A nanobody against a DUF370 protein from Ruminococcus albus

The nanobody covered a surface of the Ruminococcus albus DUF370 domain-containing protein made of a beta strand and the face of a nearby helix. Its CDR3 loop ran along the strand and reached the helix, while CDR2 lay against the strand's side chains. Structures and outcomes alike were computed rather than measured, with each effect judged by comparing modelled interfaces.

Target sequence: MIAKISNDFIINTDEIRFILSCKSNSAKEIASNAKKNNTLINATKGKATKSIIVLKNNEVISSDYNPDTLFNKFSMTVNSNINDK

Starting nanobody: EVQLVESGGGLVQAGDSLRLSCTASGRTASTDNMAWFRQAPGKEREFVSVILSSYGLTDYADSVRGRFSISADSAKNTVYLQMNSLKPEDTAVYYCAVDGPIVFIGDYKERYFDHWGQGTQVTVSS

Predicted complex (target, then binder):
Amino acid sequence: MIAKISNDFIINTDEIRFILSCKSNSAKEIASNAKKNNTLINATKGKATKSIIVLKNNEVISSDYNPDTLFNKFSMTVNSNINDK
Amino acid sequence: EVQLVESGGGLVQAGDSLRLSCTASGRTASTDNMAWFRQAPGKEREFVSVILSSYGLTDYADSVRGRFSISADSAKNTVYLQMNSLKPEDTAVYYCAVDGPIVFIGDYKERYFDHWGQGTQVTVSS
């Protein structure tokens, strides 16, 4: 499935391992390590980071969308293409 | 279809310990990303603890941090909540839950979880 994870960034949601709130200590540690390893993709466009998206390939995306916004976008994208009638 | 069954609830006194179990069964059952919530009478369901075993993550609500411990036994498809130093305010129905297709950590809303158990009552008397 394809969904927006920030204003200008779109990914395939099948590539997501998990999403962390920016308030989690795990989110800060994961983002810091990804930055050190050059695997951090900054998708905030200068806005405050609200979530950290960990991909299955170990790349990490910082997003200005909070977890609730991401959940809503993922839910809406899934429903548009499935008709069983 | 995944079914979750909690057990281990009961009546205990303040300061006692209790261990809750949540066993997952059914198609593609997994204990990798399970959480505990609780609901006291007249209150909203609140987050207690979560485990994400494949990534080595555990998290706890501040009200239980240091007293409760979450663990998993993947061979039994079971997650445990060890509850020590119980207080009367821990009295609630305890539910286990499984995340939806995408796992969220650090922001624990009910709607992020697809499957819920029926709950087990924990009562802590003073």
């Amino acid at each position: 499935m394809i969904a927006k994870i920030s204003n200008d960034f779109i990914i395939n949601t099948d590539e997501i391992r998990f999403i962390l709130s920016c308030k989690s200590n795990s989110a800060k540690e994961i983002a810091s390590n990804a930055k050190k390893n050059n695997t951090l993709i900054n998708a905030t466009k200068g806005k405050a980071t609200k979530s950290i998206i960990v991909l299955k390939n170990n790349e990490v995306i910082s997003s200005d969308y909070n977890p609730d916004t991401l959940f809503n976008k993922f839910s809406m994208t899934v429903n548009s293409n499935i008709n069983d009638k | 279809e995944v079914q979750l069954v909690e057990s281990g609830g009961g009546l205990v006194q303040a300061g006692d310990s209790l261990r809750l179990s949540c066993t997952a069964s059914g198609r593609t059952a997994s204990t990798d990303n399970m959480a505990w919530f609780r609901q006291a009478p007249g209150k909203e369901r609140e987050f207690v603890s979560v485990i994400l075993s494949s990534y080595g993550l555990t998290d706890y609500a501040d009200s239980v941090r240091g007293r409760f411990s979450i663990s998993a036994d993947s061979a039994k498809n079971t997650v445990y909540l060890q509850m020590n130093s119980l207080k009367p305010e821990d009295t609630a129905v305890y539910y286990c839950a499984v995340d939806g297709p995408i796992v969220f950590i650090g922001d624990y809303k009910e709607r992020y979880f697809d499957h819920w158990g029926q709950g087990t009552q924990v009562t802590v008397s003073s």

Numbering runs sequentially along each chain and follows no antibody scheme. Every replacement was in the nanobody, and each variant was built on and compared with the working design, the best one up to that point.

Variant 1. Threonine 28 to serine, phenylalanine 104 to tyrosine and arginine 111 to lysine were combined. Thr28, in CDR1, had no steady target contact. In CDR3, Phe104 lay against the target's Ile19, Pro67 and Phe71, while Arg111 formed a salt bridge with Asp68, rested on Phe71 and hydrogen-bonded to Asn72. Predicted affinity was about level, and the starting design stayed. Lys111 reproduced the arginine's contacts, Tyr104 lost only Pro67, and the binder's Val103 added a backbone hydrogen bond to the target's Arg17. The conservative chemistry probably explained the tolerance.

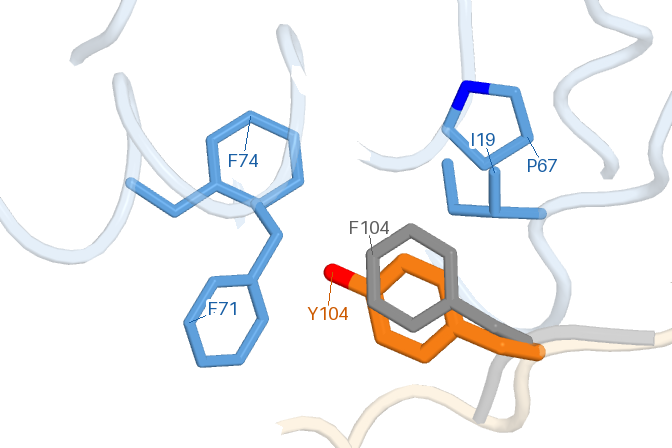
Phenylalanine 104 to tyrosine, with the old side chain gray, the new one orange and the target's Ile19, Pro67, Phe71 and Phe74 blue. Here and below, any dashes link polar atoms that lie close in one sampled model; the text follows the consensus of the predictions, so the two can differ.

Variant 2. Valine 103 to proline altered a CDR3 residue that touched the target's Phe18 and shared a backbone hydrogen bond with Ile19. Predicted affinity rose, and this became the working design. Pro103 kept both interactions, although the binder's Asp107 now sat near the like-charged target Asp68. The contacts did not explain the gain. Proline may have stiffened the loop in a shape suited to the strand, with its carbonyl still free to accept a hydrogen bond.

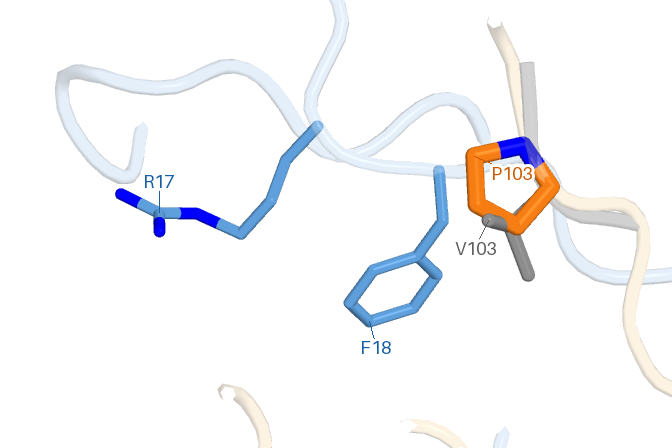
Valine 103 to proline, beside the target's Arg17 and Phe18.

Variant 3. The replacements were tyrosine 55 to threonine, isoleucine 102 to glutamate and arginine 111 to aspartate. Tyr55, in CDR2, lay on the target's Arg17 and Phe18, Ile102 in CDR3 met Ile16, Ile19 and Phe74, and Arg111 paired with Asp68. The calculation strongly disfavored the set and could not place the nanobody reliably. A carboxylate among hydrophobic residues, another facing Asp68, and the loss of an aromatic ring were all plausible causes.

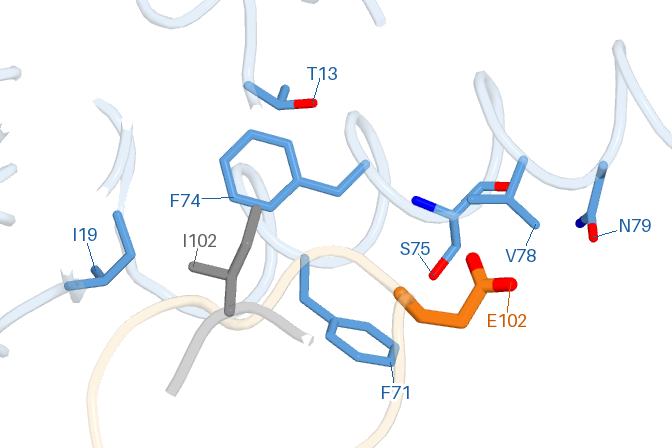
Isoleucine 102 to glutamate, laid onto the earlier design's pose, near the target's Ile19, Phe71 and Phe74.

Variant 4. Glycine 106 to asparagine added a side chain where CDR3 only grazed the target's Ser21 and Ser24. Predicted affinity fell sharply. Asn106 pressed against Ser21 and Pro67 of the target, while the binder's Ile105 gained contact with Phe18 and its Asp107 left Pro67. The added contacts brought no net benefit, perhaps because the loop needed glycine's small size or backbone freedom here.

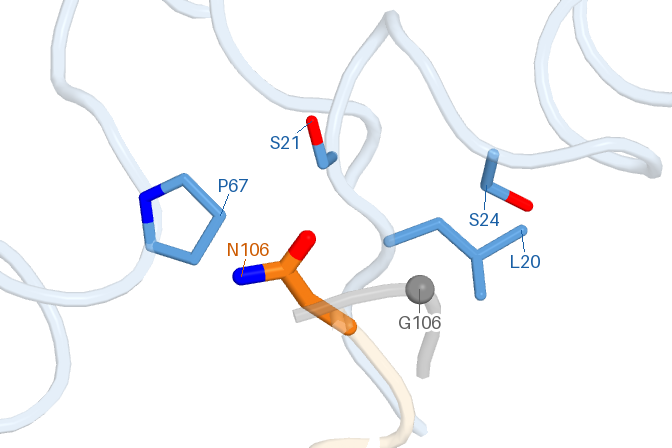
Glycine 106 to asparagine, with the target's Leu20, Ser21, Ser24 and Pro67.

Variant 5. Arginine 111 to serine shortened the residue that engaged Asp68, Phe71 and Asn72 on the target helix. The variant performed about equally in silico and was not adopted. Ser111 merely brushed Phe71, without the salt bridge or hydrogen bond. Those interactions thus seemed dispensable, possibly because the binder's Lys109 also paired with Asp68.

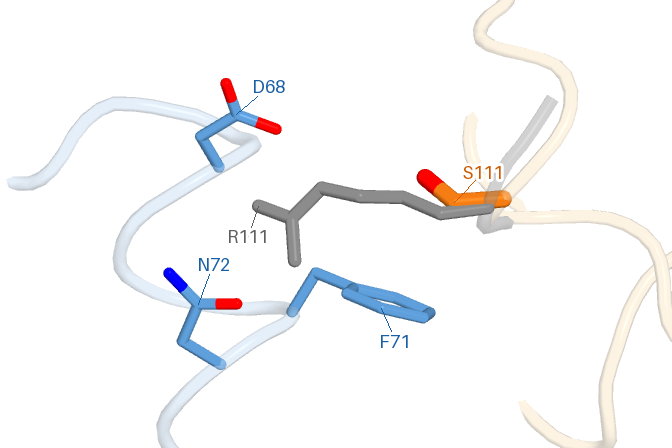
Arginine 111 to serine, opposite the target's Asp68, Phe71 and Asn72.

Variant 6. Lysine 109 to arginine exchanged a CDR3 residue that leaned on the target's Asp68 and formed a salt bridge with it. Predicted affinity hardly moved, so the working design kept lysine. Arg109 made the same contacts, and the binder's Asp107 no longer sat close to Asp68. Either long, positive side chain apparently served.

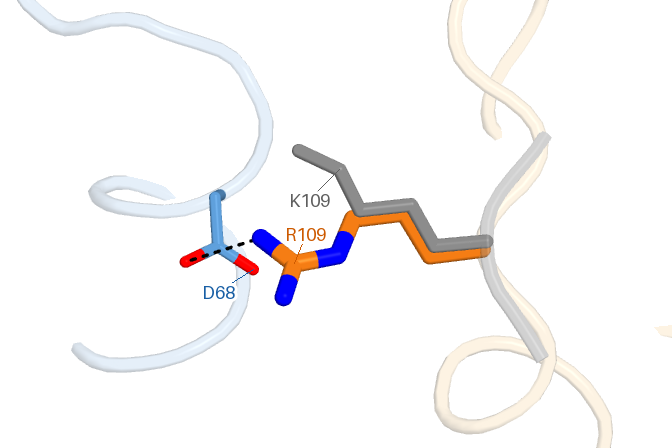
Lysine 109 to arginine, next to the target's Asp68.

Variant 7. Tyrosine 112 to phenylalanine removed the hydroxyl from a CDR3 residue that hydrogen-bonded to the side chain and backbone of the target's Asp68 and lay on Phe71. The calculation had no clear preference, and tyrosine stayed. Phe112 made no hydrogen bonds but nestled against the target's Pro67, Asp68 and Phe71, suggesting that ring contact could make up for the hydroxyl.

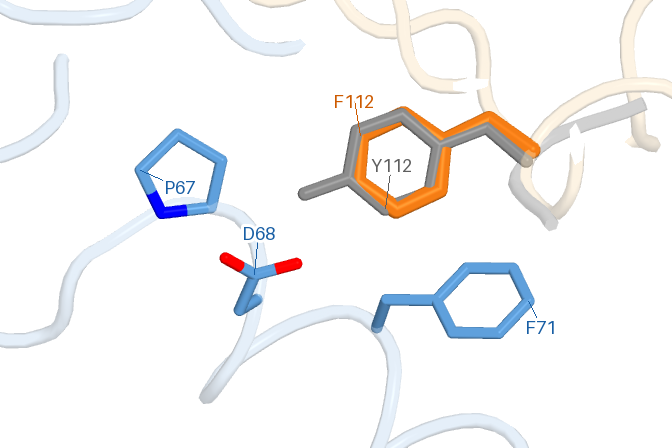
Tyrosine 112 to phenylalanine, against the target's Pro67, Asp68 and Phe71.

Variant 8. Arginine 111 to methionine put an uncharged chain in place of the partner of the target's Asp68, Phe71 and Asn72. This variant underperformed badly in silico. Met111 kept only Phe71, and the binder's Asp107 drew away from the target's Pro67 and Asp68. Serine had given up the same polar interactions without penalty, so their loss did not account for the result.

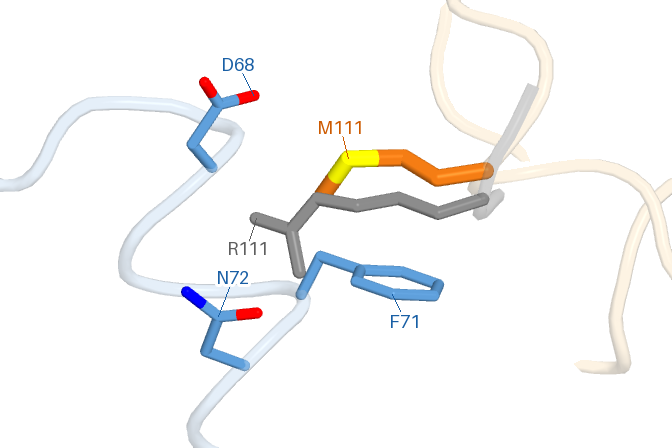
Arginine 111 to methionine, with the target's Asp68, Phe71 and Asn72.

Variant 9. Tyrosine 55 to glutamine and leucine 57 to methionine in CDR2 accompanied phenylalanine 104 to histidine. Tyr55 touched the target's Arg17 and Phe18, Leu57 touched Phe18, and Phe104 in the working design sat among Ile19, Pro67, Leu70, Phe71 and Phe74. Predicted affinity decreased steeply. Both new CDR2 residues reached Phe18, but Gln55 lost Arg17, and His104 retained only Pro67 and Phe71. The binder's Lys109 also leaned less on Asp68. A smaller, polar ring probably suited the hydrophobic pocket poorly, though its share of the loss was unknown.

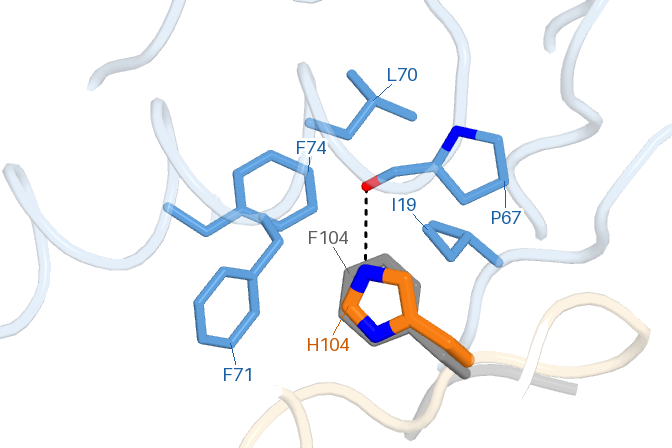
Phenylalanine 104 to histidine, among the target's Ile19, Pro67, Leu70, Phe71 and Phe74.

Variant 10. Isoleucine 102 to leucine was joined by lysine 109 to asparagine and arginine 111 to asparagine. Ile102 touched the target's Ile16, Ile19 and Phe74, and both basic residues paired with Asp68. Together these were expected to hurt considerably. Leu102 reached only Phe74, Asn109 had no steady partner and Asn111 grazed Phe71, although the binder's Tyr55 picked up the target's Ile30 and Val54. Leucine's different branching, or leaving Asp68 without a positive partner, could have been responsible.

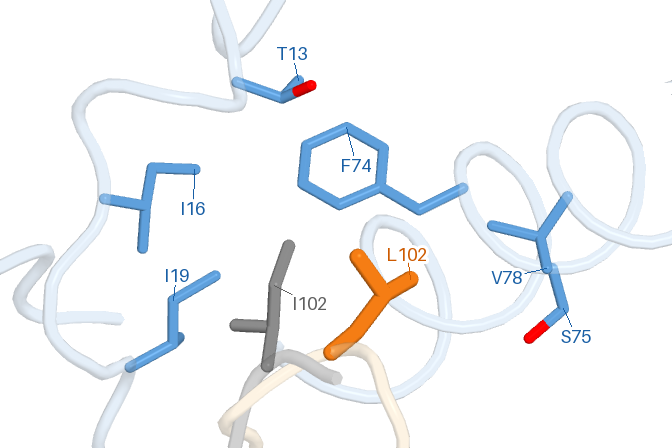
Isoleucine 102 to leucine, near the target's Ile16, Ile19 and Phe74.

Variant 11. This variant carried serine 53 to alanine, aspartate 99 to phenylalanine and lysine 109 to arginine. Ser53 in CDR2 and Asp99 in CDR3 had no steady target contact, while Lys109 paired with the target's Asp68. Predicted affinity increased greatly, and all three replacements entered the working design. Ala53 and Phe99 also stayed off the target, and Arg109 kept the salt bridge. The binder's Tyr55 gained the target's Val54, and its Asp107 withdrew from Pro67 and Asp68. Since Arg109 alone had been neutral, the gain probably involved position 53, position 99 or both, perhaps through better support of the loops.

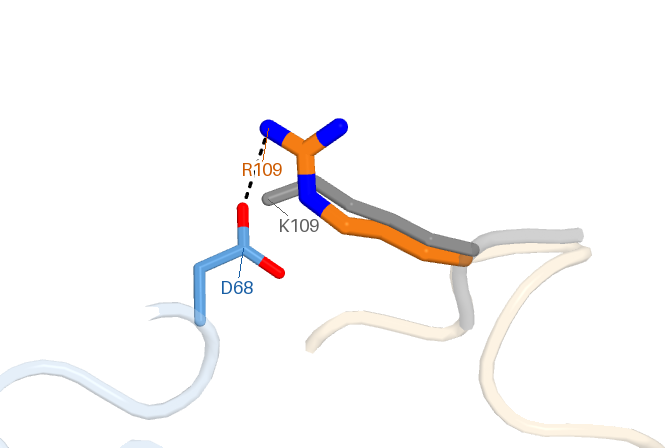
Lysine 109 to arginine, facing the target's Asp68.

Variant 12. Arginine 111 to leucine placed a branched hydrocarbon at the site facing the target's Asp68, Phe71 and Asn72. Predicted affinity held roughly steady, and arginine was retained. Leu111 touched only Phe71, and the binder's Arg109 lost its close packing with Asp68 but kept the salt bridge. Position 111 again seemed not to need a charge. Why leucine was tolerated here when methionine had not been in the earlier design remained unclear.

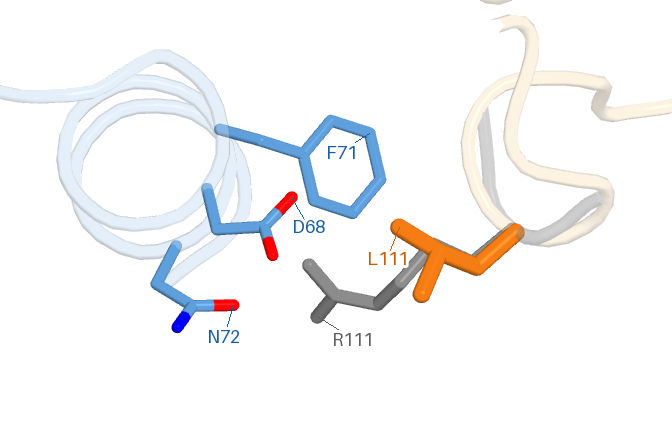
Arginine 111 to leucine, beside the target's Asp68, Phe71 and Asn72.

Variant 13. Isoleucine 102 to valine, phenylalanine 104 to serine and arginine 109 to tyrosine were made together. Ile102 and Phe104 covered the hydrophobic patch around the target's Ile19 and Phe74, and Arg109 paired with Asp68. The variant underperformed by a wide margin in silico. Val102 preserved the isoleucine's contacts, but Ser104 touched only Ile19 and Tyr109 scarcely reached Asp68. The vacated pocket and the lost salt bridge were the likelier causes.

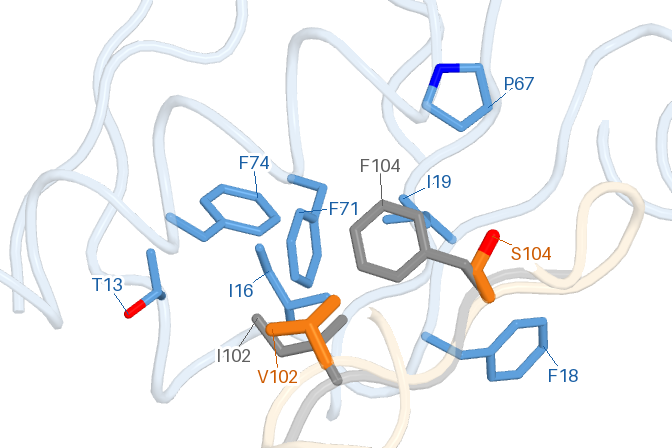
Isoleucine 102 to valine and phenylalanine 104 to serine, with the target's Ile16, Ile19, Pro67, Phe71 and Phe74.

Variant 14. The next set was tyrosine 55 to isoleucine, isoleucine 102 to methionine and tyrosine 112 to tryptophan. On the target, Tyr55 touched Arg17, Phe18 and Val54, Ile102 touched Ile16, Ile19 and Phe74, and Tyr112 engaged Asp68 and Phe71. Predicted affinity fell a long way. Ile55 kept only Phe18, Met102 only Phe74 and Trp112 only Phe71. The binder's Leu57 left Phe18, and its Arg109 leaned less on Asp68. All three new residues were hydrophobic, which suggested that shape mattered too.

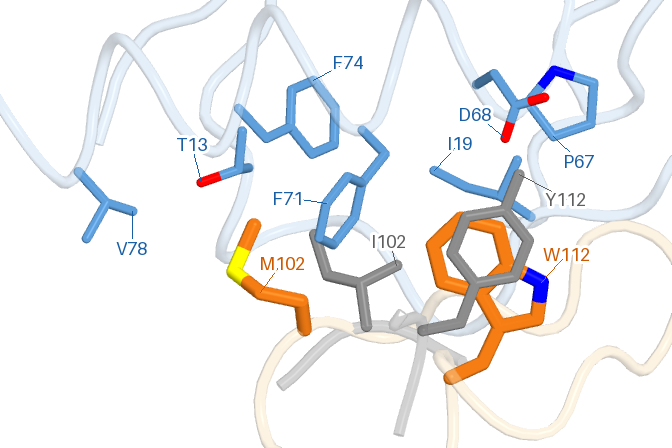
Isoleucine 102 to methionine and tyrosine 112 to tryptophan, near the target's Ile19, Asp68, Phe71 and Phe74.

Variant 15. Phenylalanine 104 to tyrosine came with isoleucine 105 to glycine and arginine 111 to asparagine. Phe104 filled the pocket between strand and helix, and Arg111 engaged the helix. Ile105 lay on the target's Leu20 and made backbone hydrogen bonds with Ile19 and Ser21. The combination was heavily disfavored by the calculation. Gly105 kept the backbone bonds but lost Leu20, Tyr104 lost Leu70 and Phe74, and Asn111 touched only Phe71. Contacts of the binder's Tyr55, Leu57 and Tyr112 also shifted. Tyr104 had been tolerated in variant 1, so glycine's missing side chain and added flexibility were plausible, though unproven, causes.

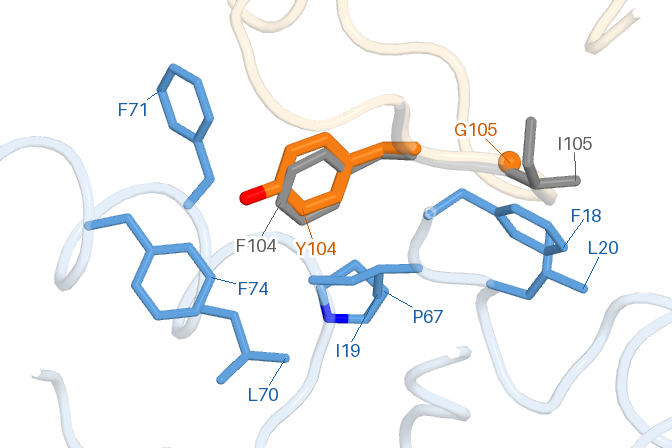
Phenylalanine 104 to tyrosine and isoleucine 105 to glycine, with the target's Ile19, Leu20, Leu70 and Phe74.

Variant 16. Tyrosine 112 to serine removed the ring from a residue that lay on the target's Phe71 and hydrogen-bonded to Asp68. A large decrease in predicted affinity followed. Ser112 hardly reached Phe71. In the binder, Arg109 lost its packing with Asp68, Arg111 lost its bond to Asn72, and Asp107 moved near Asp68. Given the neutral result with phenylalanine, the ring seemed to be what mattered, possibly also by bracing its neighbors.

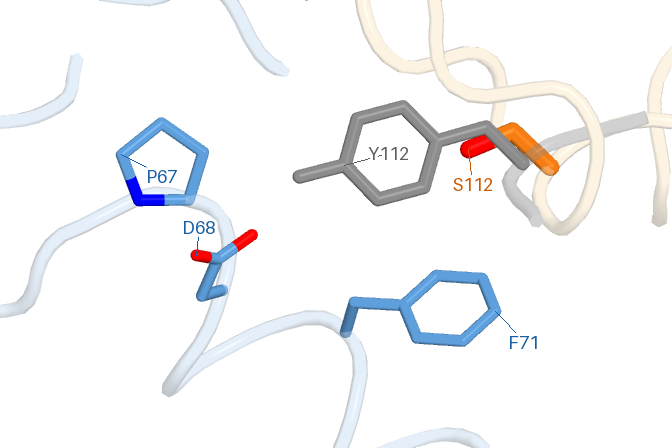
Tyrosine 112 to serine, opposite the target's Pro67, Asp68 and Phe71.

Variant 17. Leucine 52 to methionine, tyrosine 55 to valine and tyrosine 112 to leucine were tried as a group. Leu52, in CDR2, touched the target's Phe18, Tyr55 spanned Arg17, Phe18 and Val54, and Tyr112 engaged Asp68 and Phe71. They were expected to hurt severely, and no dependable binding arrangement emerged. Losing aromatic rings at both the strand and the helix may have been too costly, but the effects could not be separated.

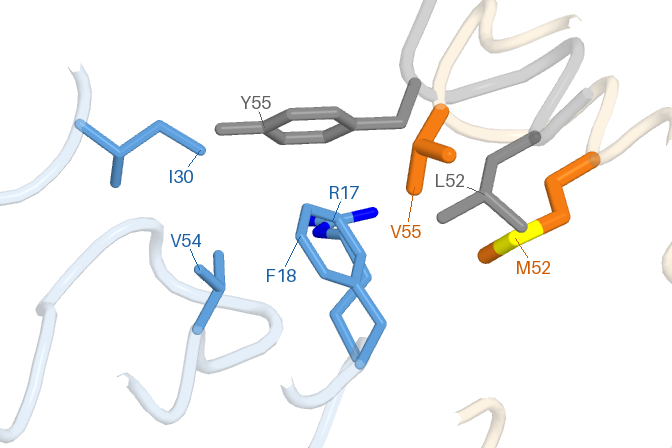
Tyrosine 55 to valine and leucine 52 to methionine, near the target's Arg17, Phe18, Ile30 and Val54.

Variant 18. Tyrosine 55 to histidine put a smaller ring where tyrosine covered the target's Arg17, Phe18 and Val54. The calculation rated the two about equally, and the working design stood. His55 lost Val54 but kept Arg17 and Phe18. A flat ring seemed sufficient. Every nonaromatic residue tried here had been in a disfavored variant, though always with other replacements.

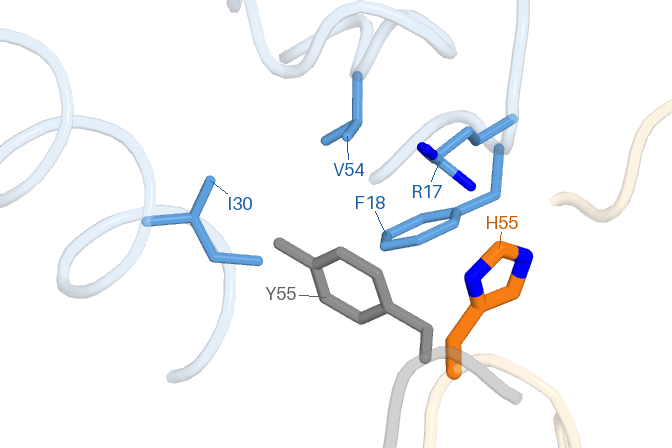
Tyrosine 55 to histidine, with the target's Arg17, Phe18, Ile30 and Val54.

Variant 19. Leucine 52 to phenylalanine, aspartate 59 to asparagine and arginine 109 to serine were combined. In CDR2, Leu52 touched the target's Phe18 and Asp59 grazed Asn25, while Arg109 paired with Asp68. Predicted affinity fell markedly. None of the new residues held a steady target contact, and the binder's Leu57 also left Phe18. Disturbed packing around Phe18 and the missing salt bridge could each have contributed.

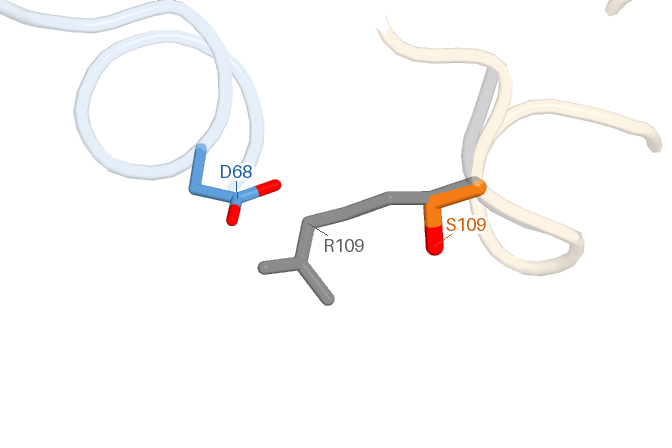
Arginine 109 to serine, near the target's Asp68.

The best design overall was variant 11, which carried serine 53 to alanine, aspartate 99 to phenylalanine, valine 103 to proline and lysine 109 to arginine. It far outperformed the starting nanobody in silico, and its interface was predicted with confidence.

Final nanobody: EVQLVESGGGLVQAGDSLRLSCTASGRTASTDNMAWFRQAPGKEREFVSVILASYGLTDYADSVRGRFSISADSAKNTVYLQMNSLKPEDTAVYYCAVFGPIPFIGDYRERYFDHWGQGTQVTVSS

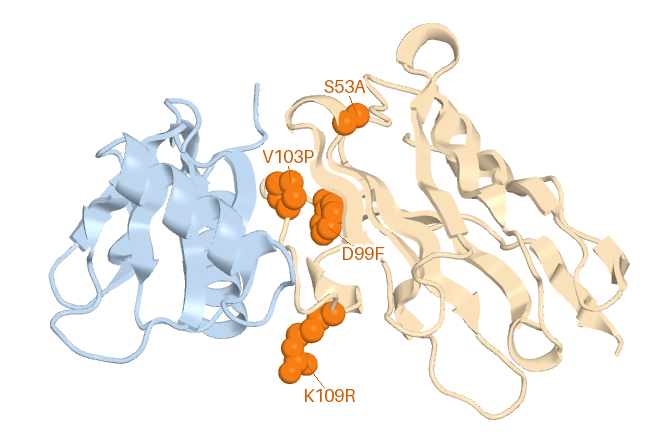
The whole final complex, with the target pale blue, the binder pale orange and the side chains that differ from the start as orange spheres.

Against this target, the predictions favored a CDR3 that paired its backbone with the target's Ile19 and Ser21 and filled the hydrophobic patch between strand and helix. The preferred stretch was Ile102, Pro103, Phe104, Ile105 and Gly106: a beta-branched residue against the target's Ile16, Ile19 and Phe74, a proline on Phe18, a large ring in the pocket, a hydrophobic side chain on Leu20, and then no side chain at all. At the helix, they favored tyrosine or phenylalanine at binder position 112 against Phe71, and lysine or arginine at 109 against Asp68. In CDR2, they favored tyrosine or histidine at 55 over the target's Arg17 and Phe18, alongside Leu52 and Leu57. The binder's Ala53 and Phe99 were worth keeping together, although neither made steady contact with the target.

The clearest things to avoid, each disfavored on its own, were asparagine at binder position 106, serine at 112 and methionine at 111, although 111 otherwise accepted serine or leucine. Glutamate, leucine or methionine at 102, histidine or serine at 104, glycine at 105, nonaromatic residues at 55 and uncharged residues at 109 appeared only in disfavored combinations, so the predicted case against each was less certain.